Scientist: The target is a bacterial DUF3224 domain-containing protein: MKRKAKYRIVTIQREMLYVGDEMDHTLTLTAMEGEAVEYQKGVAGEFVSRRSVGFHDRIKGSGPMQGYAVTTFEEGQVYSRYEGQRDAKNKTTTGTWKTYKGVGKLKNIKGQGTFKVSSGTKPDEYILEIDGDYEL

The starting nanobody, numbered sequentially along its chain, is: QVQLVESGGGVVQPGRSLRLSCAASGFTGSIYYIGWYRQAPGKQRELVASIKTRAGLINYADSVKGRFTISRDNSKNTMYLQMNSLKPEDTAVYYCATGEDSGGIISLYWGQGTQVTVSS

Colleague: The structures and binding effects here are all computed predictions, so experiments might show something different.

Scientist: What happens with Tyr33→Trp + Lys52→Trp + Arg54→Asn + Ile106→Gln in the binder?

Colleague: That variant ranks lower than the start. The original residues span all three binding loops, or CDRs. Tyr33 rests against target Val48, Lys52 forms a salt bridge with Glu35, Arg54 lies against Ile12, and the Ile106 backbone hydrogen-bonds to Gln77. The variant has no reliable modelled placement, and no single change can be blamed.

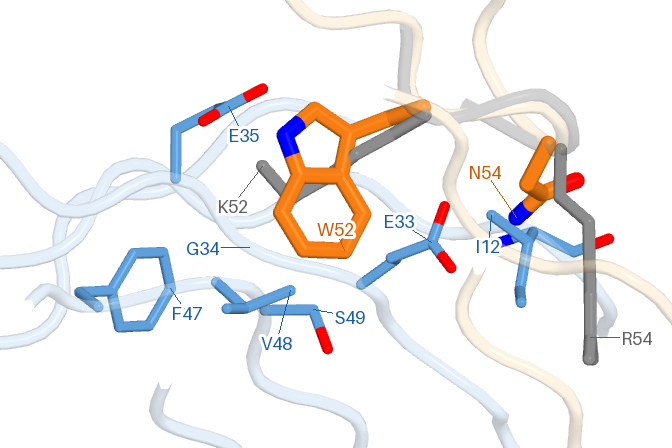
Lys52→Trp and Arg54→Asn are overlaid on the earlier pose near target Ile12 and Glu35, with old side chains gray, new ones orange and target residues blue. In every panel, a dashed line is a polar contact in that particular model; a bond that most other predictions lack is treated as absent in the text.

Scientist: And Tyr32→Lys + Lys52→His + Leu57→Asn + Ser107→Asp?

Colleague: The calculation disfavors it. In the start, Tyr32 hydrogen-bonds to target Ser49, Leu57 touches target Val10 and Glu35, and Ser107 has no steady partner. Lys52 is replaced again too, but without a dependable pose the new contacts are unknown.

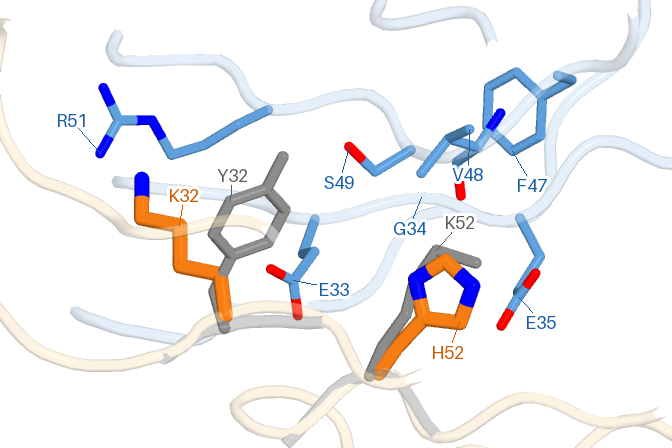
Lys52→His and Tyr32→Lys are overlaid on the earlier pose near target Glu35 and Ser49.

Scientist: What about Lys52→Thr alone?

Colleague: It is predicted to impair binding. This CDR2 lysine lies along target Glu33, Gly34, Glu35 and Ser49, pairs its charge with Glu35, and hydrogen-bonds to the Val48 backbone. Threonine is short and neutral, so it probably cannot do the same, though its placement is uncertain.

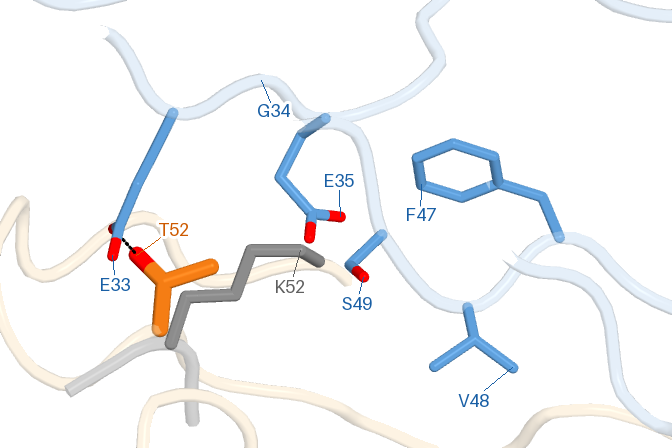
Lys52→Thr is shown beside target Glu35, Val48 and Ser49.

Scientist: How does Lys52→Val compare?

Colleague: It also ranks below the start, with no trustworthy pose. Valine offers a nonpolar surface, but its side chain can form neither the salt bridge nor the hydrogen bond, which may explain the result.

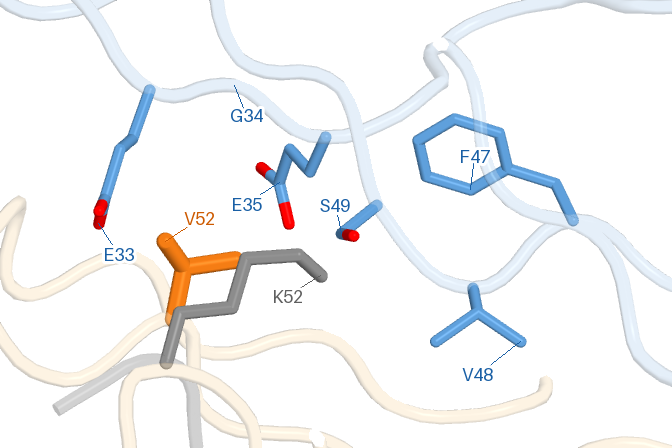
Lys52→Val appears with target Glu33, Glu35 and Val48.

Scientist: What of Tyr32→Ser + Lys52→Leu + Ile58→Thr + Ser107→Pro?

Colleague: The combination is computed to be unfavorable, so the start remains the working design. Ile58 and Ser107 have no stable target contacts to lose, whereas Tyr32 and Lys52 do. Losing lysine is a plausible cause, but the changes come together and the complex is not reliably modelled.

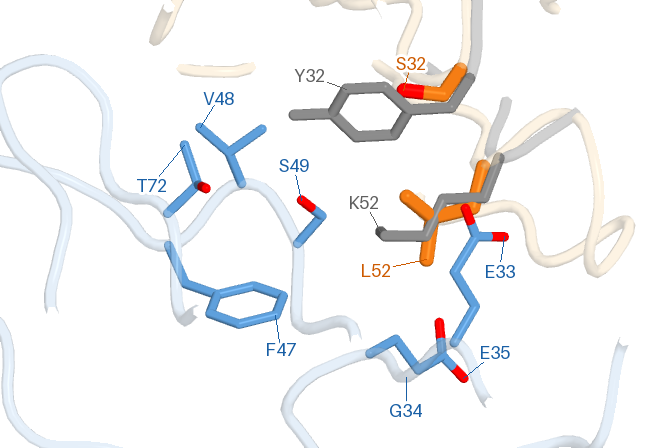
Lys52→Leu and Tyr32→Ser are drawn near target Glu35, Ser49 and Thr72.

Scientist: In CDR3, what does Leu108→Lys do?

Colleague: It ranks lower. Leu108 sits against target Val48 and Glu74. Lysine might seem a natural partner for that glutamate, but no convincing pose emerges. The position may need nonpolar packing more than it needs an opposite charge.

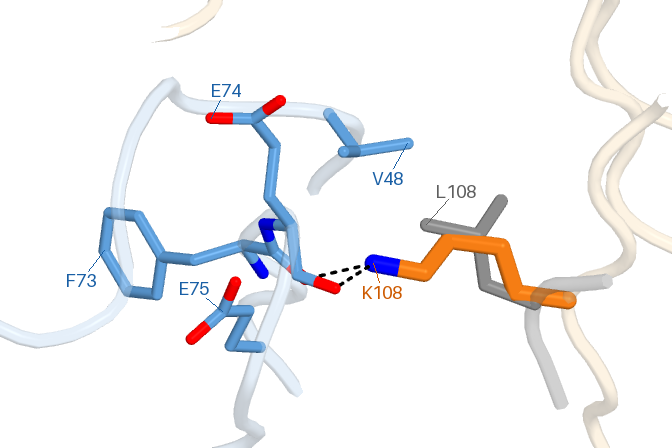
Leu108→Lys is shown with target Val48 and Glu74.

Scientist: And Tyr32→Arg, in CDR1?

Colleague: This is favored by the calculation and becomes the working design. The hydrogen bond to target Ser49 goes, and arginine only grazes Glu33. Elsewhere, binder framework residues Tyr37 and Leu47 gain contacts with target Glu46, and Arg45 gains a backbone hydrogen bond to target Lys41. Binder Arg54 also no longer sits close to the positive target Arg51. The benefit may therefore be indirect.

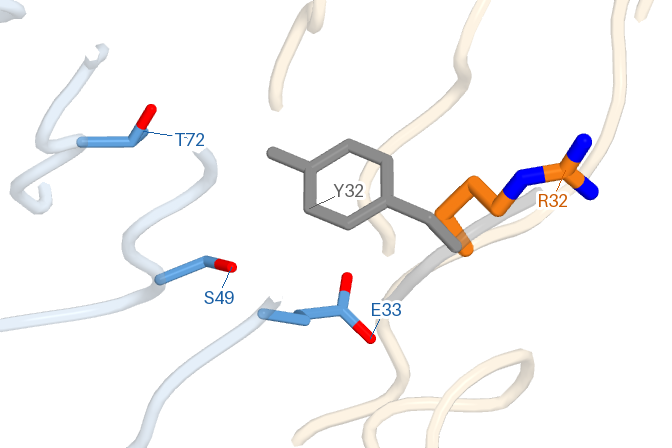
Tyr32→Arg appears near target Glu33, Ser49 and Thr72.

Scientist: From there, what about Arg32→Ser + Arg54→Leu + Leu57→Ile + Asp101→Glu?

Colleague: They are predicted to improve binding, and all four carry forward. Leu54 keeps the contact with target Ile12, now pairing two hydrophobic side chains, though arginine's hydrogen bond to Gln13 is lost. Ser32 brushes target Glu33 and Arg51. Ile57 keeps target Glu35 but leaves Val10 and Gly34, and Glu101 preserves the salt bridge to target Arg51. Binder Ile106 now leans on that arginine too, while the recently gained framework contacts disappear. This variant alone cannot apportion the credit.

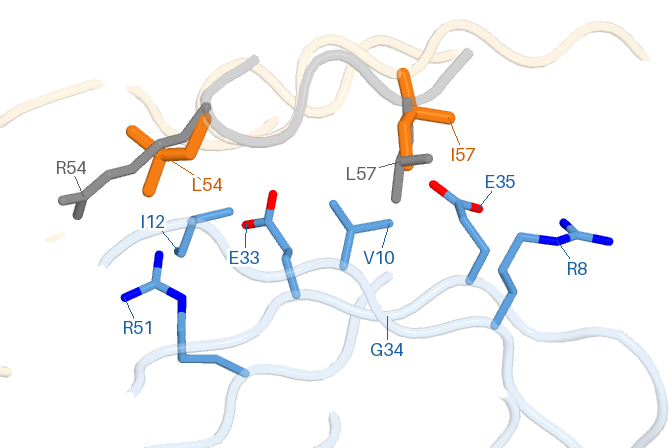
Leu57→Ile and Arg54→Leu are drawn with target Val10, Ile12 and Glu35.

Scientist: How does Lys52→Asn fare in this background?

Colleague: It ranks far lower. Asparagine can form hydrogen bonds, but it lacks the charge and reach with which lysine engages target Glu35 and the Val48 backbone. Polarity alone seems insufficient, although there is no firm pose to inspect.

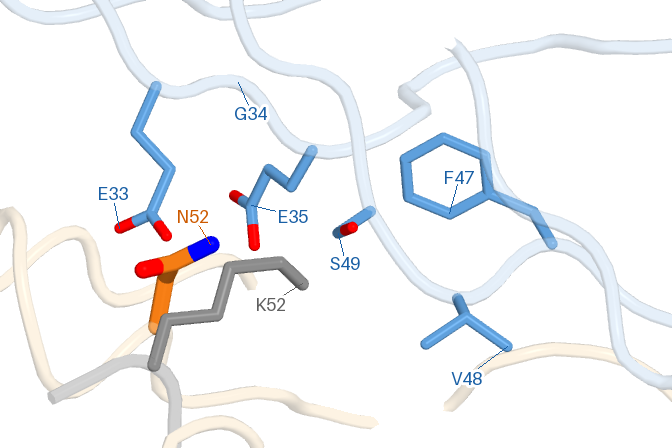
Lys52→Asn is shown beside target Glu35 and Val48.

Scientist: What happens with Gly99→Leu?

Colleague: The calculation strongly favors it, and it joins the working design. Glycine at this CDR3 position makes no lasting target contact, whereas leucine reaches Thr72 on a target strand. It probably fills space that glycine leaves empty. The gain comes even though binder Ala55 loses its packing against target Glu33, and binder Glu101 now lies near that same negative residue.

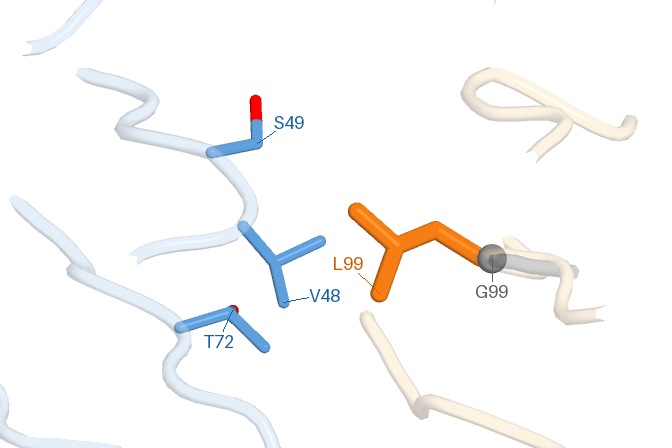
Gly99→Leu appears with target Val48, Ser49 and Thr72.

Scientist: And Leu108→His?

Colleague: That is predicted to impair binding severely. Leu108 by now touches target Val48, Thr72 and Glu74, and histidine keeps only the latter two. The framework gains contacts, including a salt bridge from binder Arg45 to target Glu75, but they do not compensate. As with lysine here, a more polar side chain seems a poor substitute for leucine against Val48.

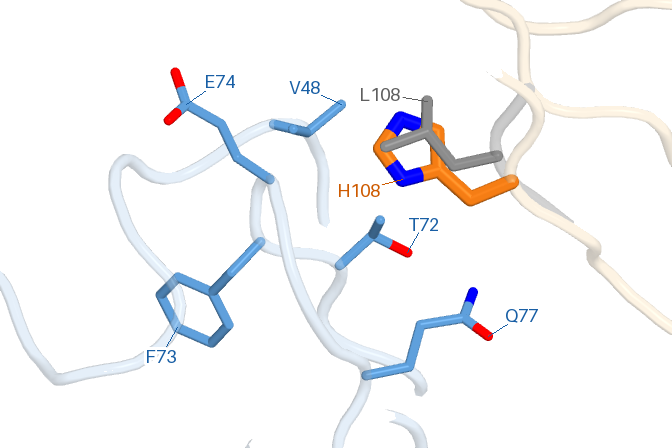
Leu108→His is drawn among target Val48, Thr72 and Glu74.

Scientist: What does Leu54→Arg do on its own?

Colleague: It is computed to be unfavorable. Arginine still lies against target Ile12 and adds contact with Glu33, but it brings a positive charge close to target Arg51. Repulsion is a reasonable explanation, and this isolated reversal supports leucine as a useful part of the earlier combination.

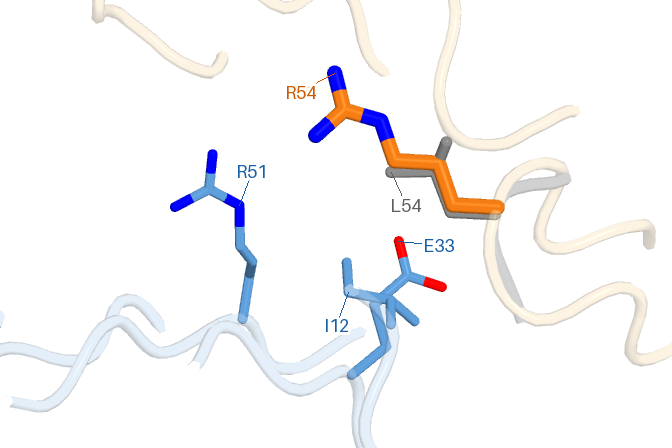
Leu54→Arg is shown with target Ile12, Glu33 and Arg51.

Scientist: How about Ser32→Ala + Lys52→Leu + Ile57→Leu + Glu101→Asp?

Colleague: The variant falls far below the working design in the ranking. Leu52 lies along target Glu33, Gly34 and Glu35, but without lysine's salt bridge or hydrogen bond. The other changes look milder: Ala32 keeps its glancing contacts, Leu57 regains target Val10, and Asp101 still pairs with target Arg51. Binder Leu108 also loses target Thr72, while Leu99 gains Val48. Position 52 is the likeliest cause, though it is not isolated here.

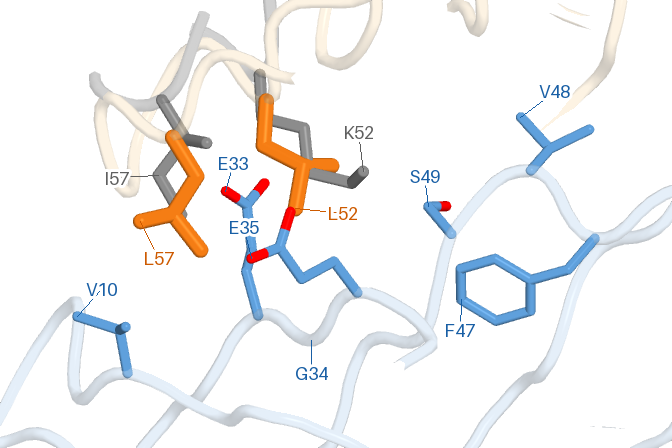
Lys52→Leu and Ile57→Leu appear near target Val10, Glu33 and Glu35.

Scientist: And Lys52→Ile by itself?

Colleague: It is strongly disfavored by the calculation. Isoleucine retains packing against target Glu33 and Glu35, but loses the salt bridge, the Ser49 contact and the bond to the Val48 backbone. New contacts between binder Leu54 and target Glu33 do not make up for this. The site appears to need lysine's charged tip as well as its carbon chain.

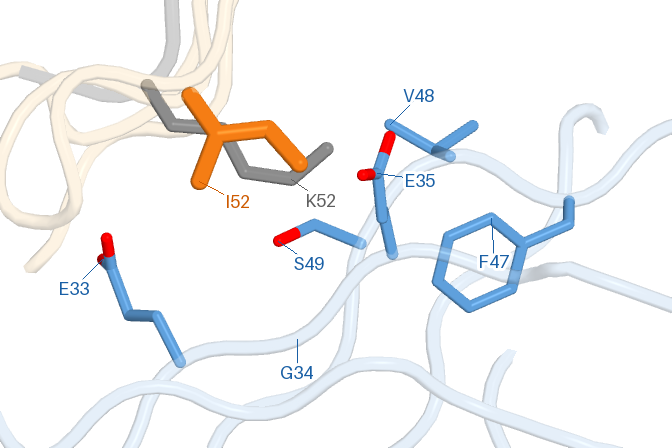
Lys52→Ile is drawn beside target Glu33, Glu35 and Val48.

Scientist: What about Ala55→Leu, also in CDR2?

Colleague: It ranks lower. Ala55 hydrogen-bonds through its backbone to target Glu33. Leucine instead reaches target Val10 and Ile12, while binder Leu54 loses Ile12 and binder Asn59 loses its hydrogen bond to Glu35. Despite some gains elsewhere, the larger side chain may displace its neighbors and shift the loop.

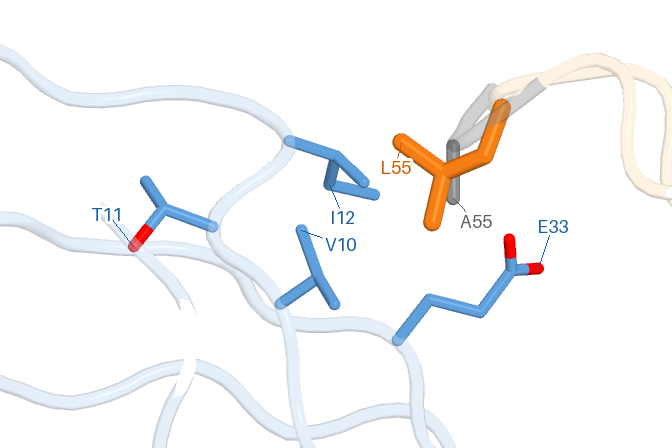
Ala55→Leu is shown with target Val10, Ile12 and Glu33.

Scientist: How does Leu99→Asn fare?

Colleague: The prediction is for impaired binding. Packing against target Thr72 gives way to a hydrogen bond with Ser49, and binder Trp110 gains one to the target Glu74 backbone. Taken with the glycine comparison, this suggests that nonpolar packing is worth more here than added hydrogen bonds.

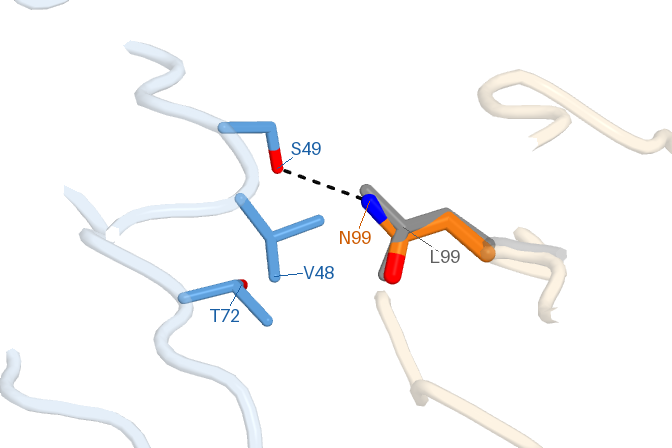
Leu99→Asn appears near target Ser49 and Thr72.

Scientist: What does Tyr33→Arg do?

Colleague: It is computed to be highly unfavorable. The CDR1 tyrosine rests on target Val48, and a flexible, charged side chain probably suits that hydrophobic surface less well than a ring. The variant cannot be placed with confidence, so this remains an inference.

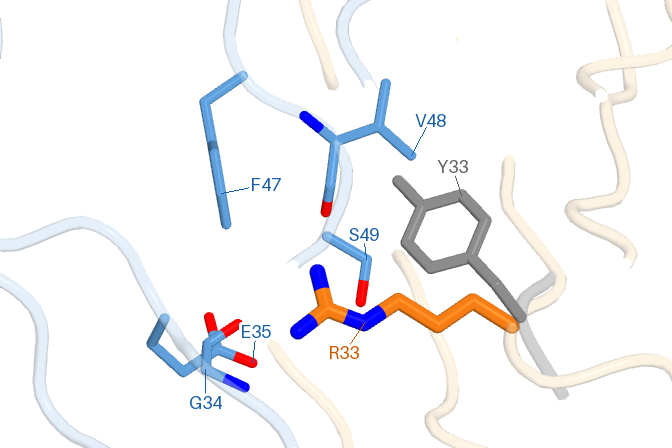
Tyr33→Arg is overlaid on the earlier pose near target Glu35 and Val48.

Scientist: And Tyr33→Phe?

Colleague: The ranking is essentially unchanged, and tyrosine stays. Phenylalanine keeps the contact with target Val48, while binder Lys52 adds a hydrogen bond to the target Gly34 backbone. The ring appears to matter, and the hydroxyl seems dispensable.

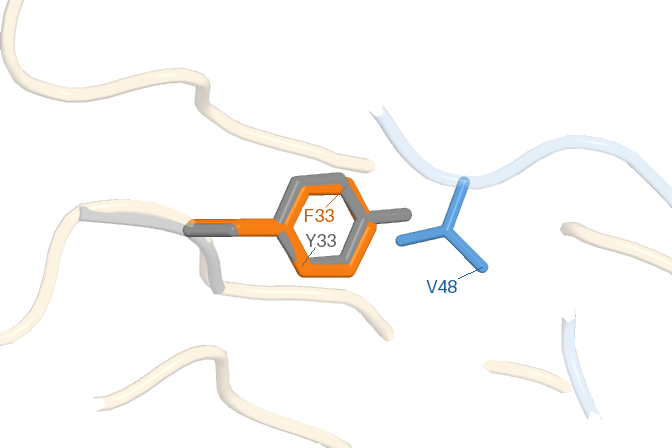
Tyr33→Phe is drawn against target Val48.

Scientist: Which design ranks highest overall?

Colleague: The one carrying Tyr32→Ser + Arg54→Leu + Leu57→Ile + Gly99→Leu + Asp101→Glu. It ranks far above the start, and its interface is confidently predicted. Its sequence is: QVQLVESGGGVVQPGRSLRLSCAASGFTGSISYIGWYRQAPGKQRELVASIKTLAGIINYADSVKGRFTISRDNSKNTMYLQMNSLKPEDTAVYYCATLEESGGIISLYWGQGTQVTVSS

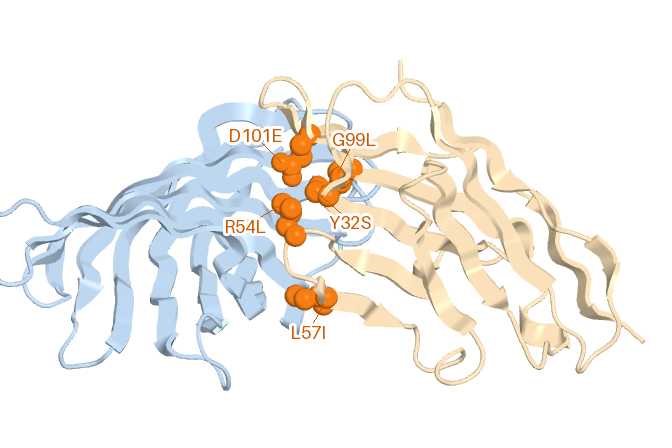
The whole final complex shows the target in pale blue and the binder in pale orange, with side chains that differ from the start as orange spheres.

Scientist: So what does this target want from a binder?

Colleague: The predictions favor lysine at binder position 52, linking target Glu35 with the Val48 backbone, and every variant replacing it ranks lower. They also favor nonpolar cover over target Val48 and Thr72, supplied by an aromatic tyrosine or phenylalanine at 33 and leucines at 99 and 108. In CDR2, they prefer leucine at 54 against target Ile12, with a small alanine beside it at 55.

Around these, the modelled interface pairs binder Glu101 with target Arg51, binder Arg45 with target Glu74, and binder Asn59 with target Glu35, though no variant isolates their contributions.

The calculations argue against positive charge at 54 near target Arg51, extra bulk at 55, and charged or polar replacements for the packing residues at 33, 99 and 108, even when new contacts appear elsewhere.